# Fitting a helical minibinder to an AcrR-family regulator

How can two helices cover a surface that is partly oily and partly polar? The target, a DNA-binding transcriptional regulator of the AcrR family, offers a mostly helical site where alanines and a glycine lie among larger hydrophobic, polar and charged side chains. A binder has to follow that uneven surface without stranding polar groups away from water.

Target sequence: MTEPMTEAATEAATEAATRRYSGRDAGERSAARRERLLEAALDLFGTEGYQATPIDRLCSAAKVSTRHFYHEFTNKEAVLIALHSQITEDALTATATALAEAPPTPIEARLVAALSAYLRTIISDPRRVRVSFVEVVGASPKVEQARLEYREAIIATVTHEGEAAVARGEIPPRDFRFAGLALIGALNSVVYDWSLHQRTSAEELEAALLTLANTLLTS

Starting binder, 66 residues: MAEPLSPIRELIEIFEAILDDFREEANGEGDGATRERLERLYRAFDADFKYLREFLEREERRERER

This is the structural model for those sequences.
């Protein structure tokens, strides 16, 4: 009785400790796998393209089994959405920081700060450009819905800044939602065209987009 | 003011070229999956194009009414 109970108690304690350790390790391994999958996706989607990259190619590059892939993501579409979200949230955070540090007036200076921060966060890495401006476009209805949600965040910023500038008497009132939608369309098409042809530097691209933005928002 | 709207008119020409390329490529494409992708690309850019064209039309109307 003593020997079997002692062994059973020892095994139970060991199993409990192993489960607790395995739970923490499993969470850490899950986060690491997710991070490796997103890094592999940036590289492959950003160089070879989303449609051309099968899941087993992502898994191989990330050193993650196909079984573990499905623990982290439902499908390849979910990976693209997560990657797009990561890039866009980095750009929006950079924009918010730039606006907080910029002079409170005039609107033109604030536009430069915001747009430059947004663009540079993405265009400094050609892989980010391809993902955010090429590969997500037309990828699927669910990817398009995710893009539309980030579009609303950008429009909110444009509207807030524009209405504040109107209140300061810097520009006349206008439909800032509509101007923001036009700006997003211009951004999408110009960067798409630039990414295919690469005829100008990133600096020249940024300057052209700033000119367009100023025309759309302050003219 | 023709000068302030010139960048927008140039951008519309880029949009039209992109849409024409997608349409032409889709018409010549026999692969269903590739055609579907091109059609989705076309619709996404066409939606953006409508906003920009409407913006230009509103600004041109405003200039004429001055």
């Amino acid at each position: 009785m003593t020997e079997p109970m002692t062994e059973a108690a020892t095994e139970a304690a060991t199993e409990a400790a192993t489960r607790r350790y395995s739970g923490r390790d499993a969470g850490e391994r899950s986060a690491a796998r997710r991070e490796r999958l997103l890094e592999a996706a940036l590289d492959l989607f950003g160089t070879e393209g989303y449609q051309a990259t099968p899941i087993d190619r992502l898994c191989s590059a990330a050193k993650v089994s196909t079984r573990h892939f499905y623990h982290e993501f439902t499908n390849k579409e979910a990976v693209l959405i997560a990657l797009h979200s990561q890039i866009t949230e980095d750009a929006l955070t950079a924009t918010a920081t730039a606006l907080a540090e910029a002079p409170p007036t005039p609107i033109e200076a604030r536009l430069v700060a915001a747009l430059s921060a947004y663009l540079r966060t993405i265009i400094s890495d050609p892989r980010r450009v391809r993902v955010s401006f090429v590969e997500v476009v037309g990828a699927s209805p669910k990817v398009e819905q995710a893009r539309l949600e980030y579009r609303e965040a950008i429009i909110a910023t444009v509207t807030h800044e524009g209405e504040a500038a109107v209140a300061r008497g810097e520009i006349p009132p206008r439909d800032f939602r509509f101007a923001g939608l036009a700006l997003i369309g211009a951004l999408n098409s110009v960067v798409y065209d630039w990414s295919l042809h690469q005829r100008t530097s990133a600096e020249e691209l940024e300057a052209a987009l700033l000119t367009l933005a100023n025309t759309l928002l302050t003219s | 003011m023709a000068e302030p709207l010139s960048p927008i008119r140039e951008l519309i020409e880029i949009f039209e070229a992109i849409l024409d390329d997608f349409r032409e490529e889709a018409n010549g494409e026999g692969d269903g999956a590739t055609r579907e992708r091109l059609e989705r690309l076309y619709r996404a850019f066409d939606a953006d194009f409508k906003y920009l064209r409407e913006f230009l039309e509103r600004e041109e109307r405003r200039e004429r009414e001055r």

Every structure and outcome here is a prediction, and none rests on a binding measurement.

Initially, the binder's first helix lays P7, I8, L11, I14, F15 and F22 along a strip running from target T211 and L216 to Y192. Its second helix stretches from the target loop at V137 and G138, past N188, to F178. Each round makes replacements in the baseline, the best design so far.

## Round 1: R40->P/D48->S

R40->P/D48->S comes out behind the starting design in the prediction. In the baseline, binder R40 hydrogen-bonds to the backbone of target G138, and binder D48 to target N188. The variant cannot be placed reliably. Proline may distort the helix and serine may be too short to reach, but their effects cannot be separated.

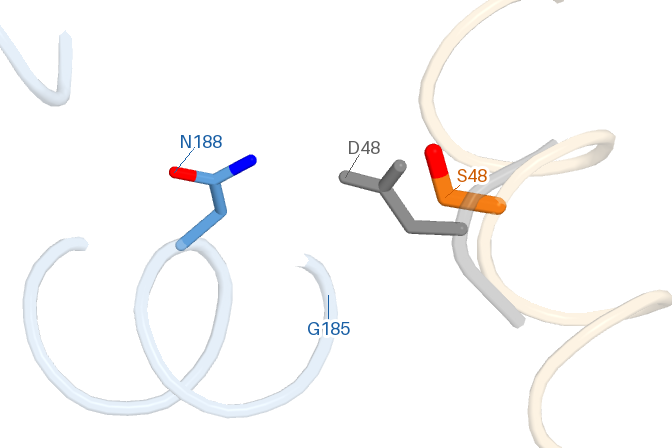
D48->S overlaid on the earlier pose near target G185 and N188, with the old side chain gray, the new one orange and target residues blue. Dashes in these pictures mark polar contacts in a single prediction; only those that persist from model to model count as bonds in the text.

## Round 2: L11->S/I14->H/L52->M

The prediction puts L11->S/I14->H/L52->M behind the baseline. Binder L11 originally rests on target A186 and I14 on target D193, while L52 only grazes the site. No dependable pose emerges, possibly because two polar replacements interrupt the first helix's hydrophobic face.

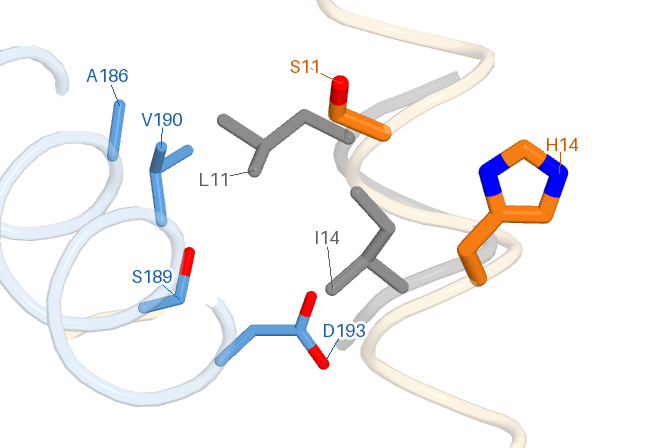
L11->S/I14->H overlaid on the earlier pose, with target A186, S189, V190 and D193.

## Round 3: I14->V/F45->G

I14->V/F45->G also falls behind. The ring of binder F45 spans target V137, S189 and Y192 in the baseline. Glycine removes that ring and tends to loosen helices, while valine shortens the side chain facing target D193. Lost packing is a reasonable inference, although the variant's placement is uncertain.

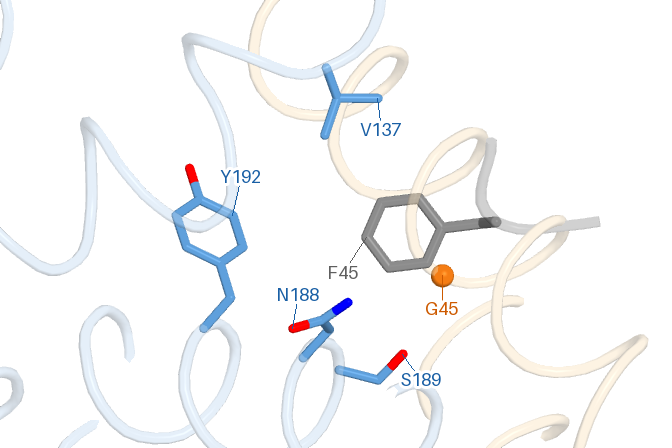
F45->G beside target V137, N188, S189 and Y192.

## Round 4: R40->N/F55->I

With R40->N/F55->I, the design trails the baseline. Binder F55 normally sits against target F178, A179, A182 and L216. Isoleucine may fill that space less well, and asparagine lacks arginine's reach toward target G138. There is no trustworthy pose against which to check either idea.

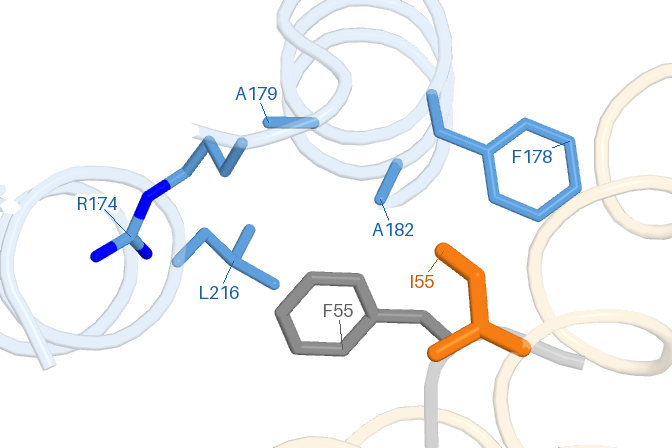
F55->I among target F178, A179, A182 and L216.

## Round 5: E16->D/L41->M

E16->D/L41->M comes out ahead in the prediction and becomes the baseline. Binder M41 touches target V137 as leucine did, and position 16 makes no lasting contact in either form. Elsewhere, binder I18 gains contact with target S189, and binder R37 with target G138. Flexible methionine may let the helices settle differently, though neither replacement is tested alone.

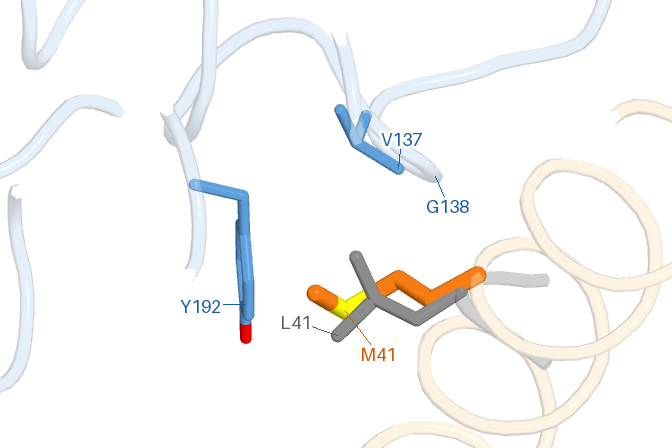
L41->M near target V137, G138 and Y192.

## Round 6: I18->N/R37->E

I18->N/R37->E lands far behind the new baseline. There, binder I18 covers target S189 and Y192, while binder R37 touches target Q51 and G138 and hydrogen-bonds to the V137 backbone. Asparagine makes a packing position polar, and glutamate cannot donate that hydrogen bond. Either could explain why the variant finds no convincing placement.

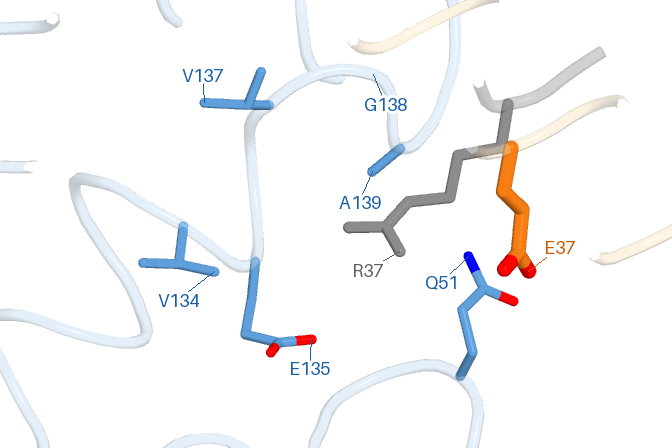
R37->E with target Q51, V137, G138 and A139.

## Round 7: A44->G/R58->I

The A44->G/R58->I variant finishes behind. Binder A44 brushes target V137, E144 and R147, whereas glycine holds no steady contact. Binder I58 still meets target F178, as arginine did. These small differences explain little, and a floppier helix or the lost charge may matter.

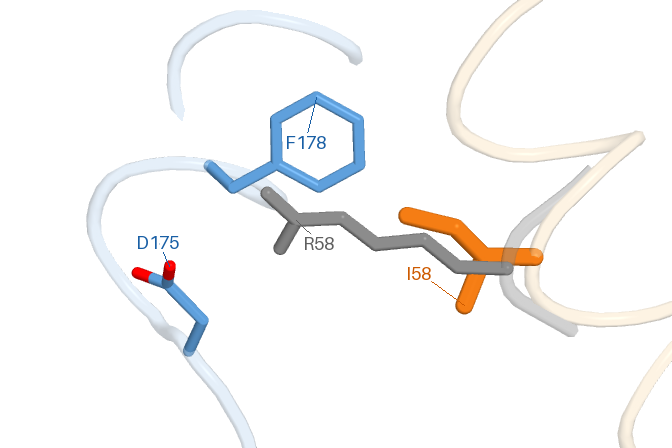
R58->I beside target D175 and F178.

## Round 8: L11->D/F22->M/F55->N

The prediction leaves L11->D/F22->M/F55->N far behind. In the baseline, binder L11 contacts target A186, V190 and L212, while the binder rings F22 and F55 meet target Y192 and the F178/L216 patch, respectively. The variant has no reliable pose. Burying a charge while removing both rings is probably costly.

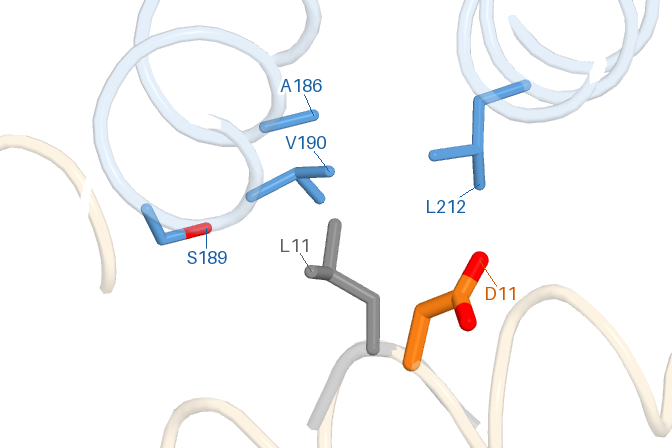
L11->D overlaid on the earlier pose, with target A186, S189, V190 and L212.

## Round 9: P7->L/F49->K

P7->L/F49->K moves ahead, and both replacements are kept. Where binder P7 only skims the surface in the baseline, L7 settles against target T211 and L212. Binder P4 also picks up target T215, although binder R37 loses target Q51. Leucine's greater nonpolar reach plausibly helps. Position 49 has no steady contact before or after, so its contribution is unclear.

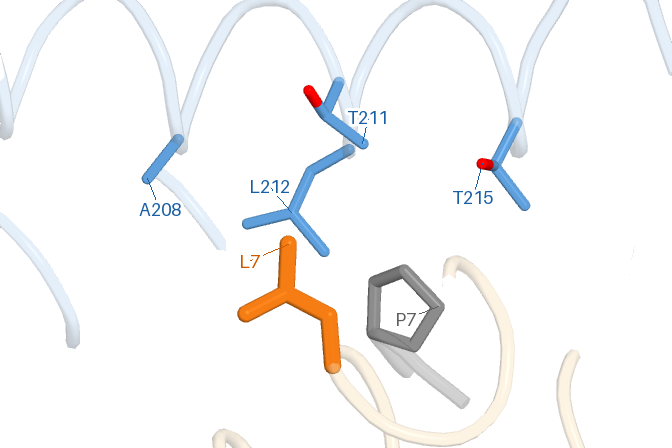
P7->L near target A208, T211, L212 and T215.

## Round 10: L52->V/E65->A

L52->V/E65->A comes out ahead and joins the baseline. Binder L52 only grazes target A182 and L216, but V52 rests on A182. Binder I14 gains target S189, binder L11 loses target L212, and position 65 still has no lasting contact. A shorter side chain may let the helix nestle against the target's small residues, so better packing need not mean more bulk.

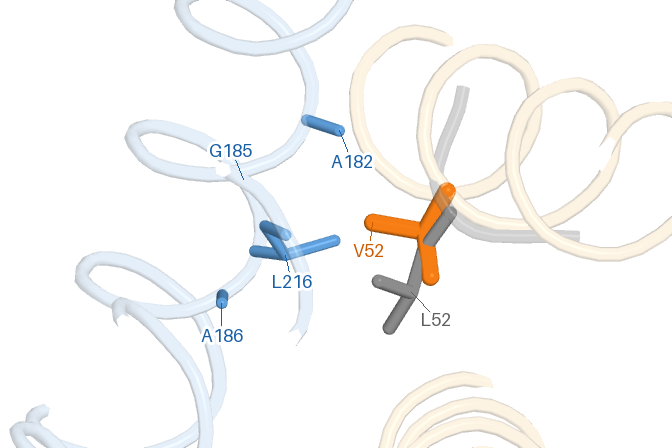
L52->V facing target A182, G185, A186 and L216.

## Round 11: D48->H/E54->Y

D48->H/E54->Y drops far behind in the prediction. In this baseline, binder D48 forms a salt bridge with target R151 and a hydrogen bond with target N188. Histidine keeps the hydrogen bond but loses the salt bridge. Binder Y54 touches target F178 as glutamate did, while binder R58 loses that contact. The missing carboxylate at 48 is a likely cause, though tyrosine may share the blame.

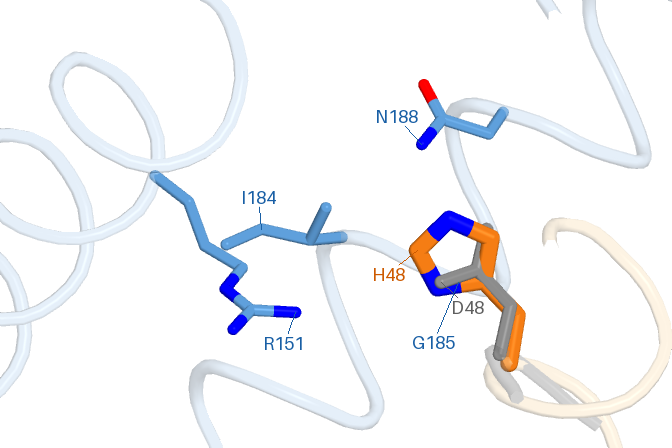
D48->H among target R151, I184, G185 and N188.

## Round 12: P4->K/L11->V/Y51->H

The prediction places P4->K/L11->V/Y51->H ahead, and all three carry forward. Binder K4 turns proline's glancing contact with target T215 into packing and hydrogen-bonds to target S219. Binder V11 keeps target A186 and adds L212, while binder H51 keeps target L181 but gives up F178.

The rest of the interface adjusts too: binder L7 gains packing against target T211 and L212, binder V52 reaches target G185, and binder F45 loses target S189. The benefit may come from this overall reseating.

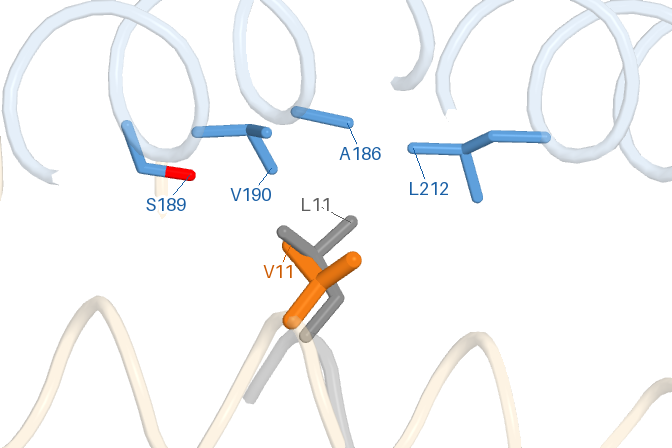
L11->V beside target A186, S189, V190 and L212.

## Round 13: R37->H/D48->S

R37->H/D48->S ends up far behind. Binder H37 gives up arginine's contact with target Q51 but hydrogen-bonds to the target G138 backbone. Binder S48 stays against target G185 without bonding to N188, and binder V52 slips off target G185. Losing aspartate's polar interaction could outweigh the new bond at the loop.

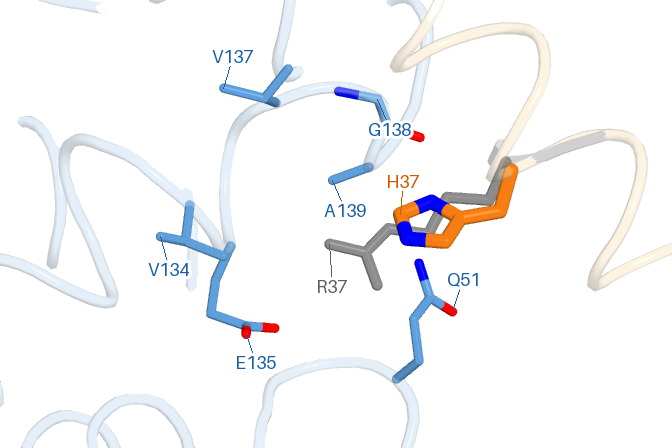
R37->H near target Q51, V137, G138 and A139.

## Round 14: F45->Q/D48->Y

F45->Q/D48->Y trails by a wide margin. Binder Q45 merely brushes target V137 and Y192, which phenylalanine covers. Binder Y48 lies against target I184, G185 and N188, exchanging the N188 hydrogen bond for one to target R147. These contacts, and a salt bridge from binder R58 to target D175, apparently cannot make up for the lost ring at 45 and carboxylate at 48.

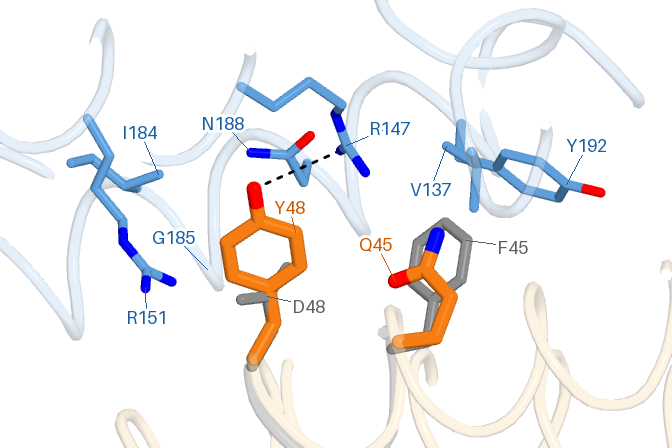
F45->Q/D48->Y with target V137, R147, I184, G185, N188 and Y192.

## Round 15: R37->H/F45->H

R37->H/F45->H comes out behind. Binder H37 retains target Q51 but not G138, and binder H45 still meets target V137 and Y192. Among other shifts, binder M41 loses target V137. Histidine may be too polar for the patch that phenylalanine covers, although the change at 37 could contribute.

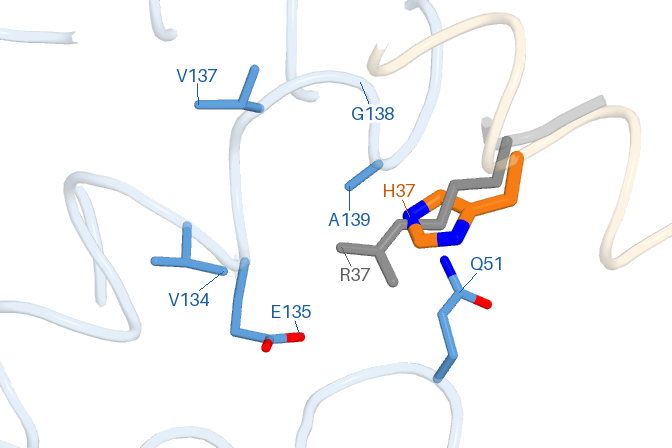
R37->H alongside target Q51, V134, E135, V137 and G138.

## Round 16: I14->L/D48->S

With I14->L/D48->S, the design falls far behind. Binder L14 keeps target S189 and D193 and adds V190, but binder S48 loses the bond to target N188 and hardly reaches G185. Serine at 48 has now trailed with three different partners, which points toward it as the problem.

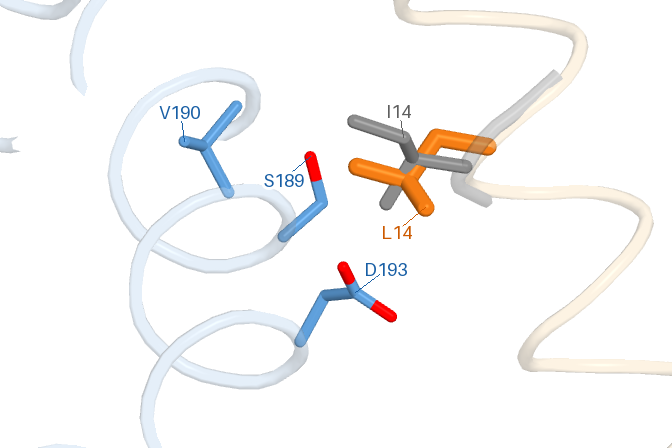
I14->L near target S189, V190 and D193.

## Round 17: G32->A/R37->H

G32->A/R37->H comes out about level, so the baseline stands. Binder position 32 makes no steady contact either way, and H37 keeps target G138 while losing target Q51. Histidine thus seems tolerable at 37, suggesting that the setbacks in rounds 13 and 15 owe more to D48->S and F45->H.

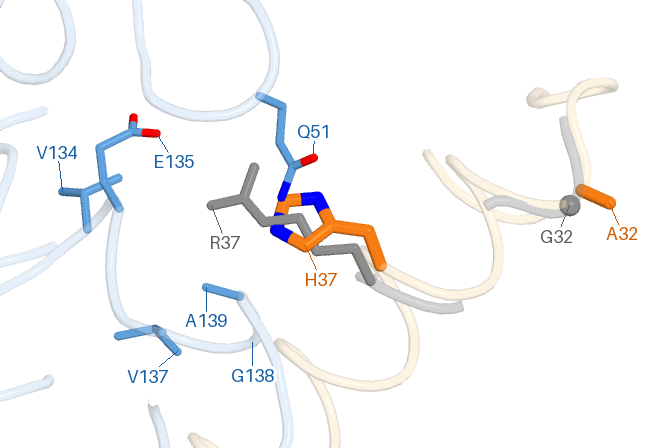
G32->A/R37->H with target Q51, V137, G138 and A139.

## The final design

The best design is the one from round 12, which comes out far ahead of the start and has a confidently predicted interface. It carries P4->K/P7->L/L11->V/E16->D/L41->M/F49->K/Y51->H/L52->V/E65->A.

Final sequence: MAEKLSLIREVIEIFDAILDDFREEANGEGDGATRERLERMYRAFDADKKHVREFLEREERRERAR

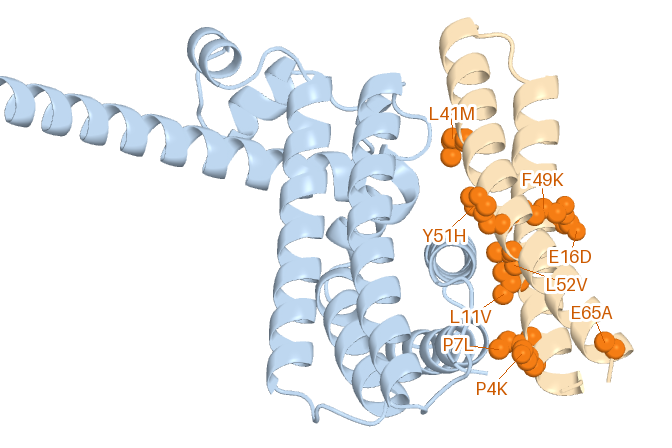
The final complex, with the target pale blue, the binder pale orange and side chains that differ from the start as orange spheres.

## What this target wants from a binder

Because every round combines replacements, preferences at single positions are inferences. On the binder's first helix, the predictions favor an unbroken nonpolar face: L7, I8 and V11 against the target surface formed by A186, T211, L212, T215 and L216, then I14, F15, I18 and F22 around target S189 and Y192. At the edge, binder K4 can hydrogen-bond to target S219.

On the second helix, they favor M41 at target V137, compact V52 over target A182 and G185, and phenylalanines at 45 and 55 for the target's V137/Y192 and F178/L216 patches. The clearest polar preference is binder D48, close to target N188 and R151, since every variant replacing it falls behind. The target loop around G138 is served by arginine at binder position 40 and arginine or histidine at 37.

The predictions disfavor designs that put polar side chains on the nonpolar face, remove its aromatic rings, place an acid at 37, or introduce glycine or proline into the middle of the second helix. Extra contacts do not rescue variants that give up the aspartate at 48.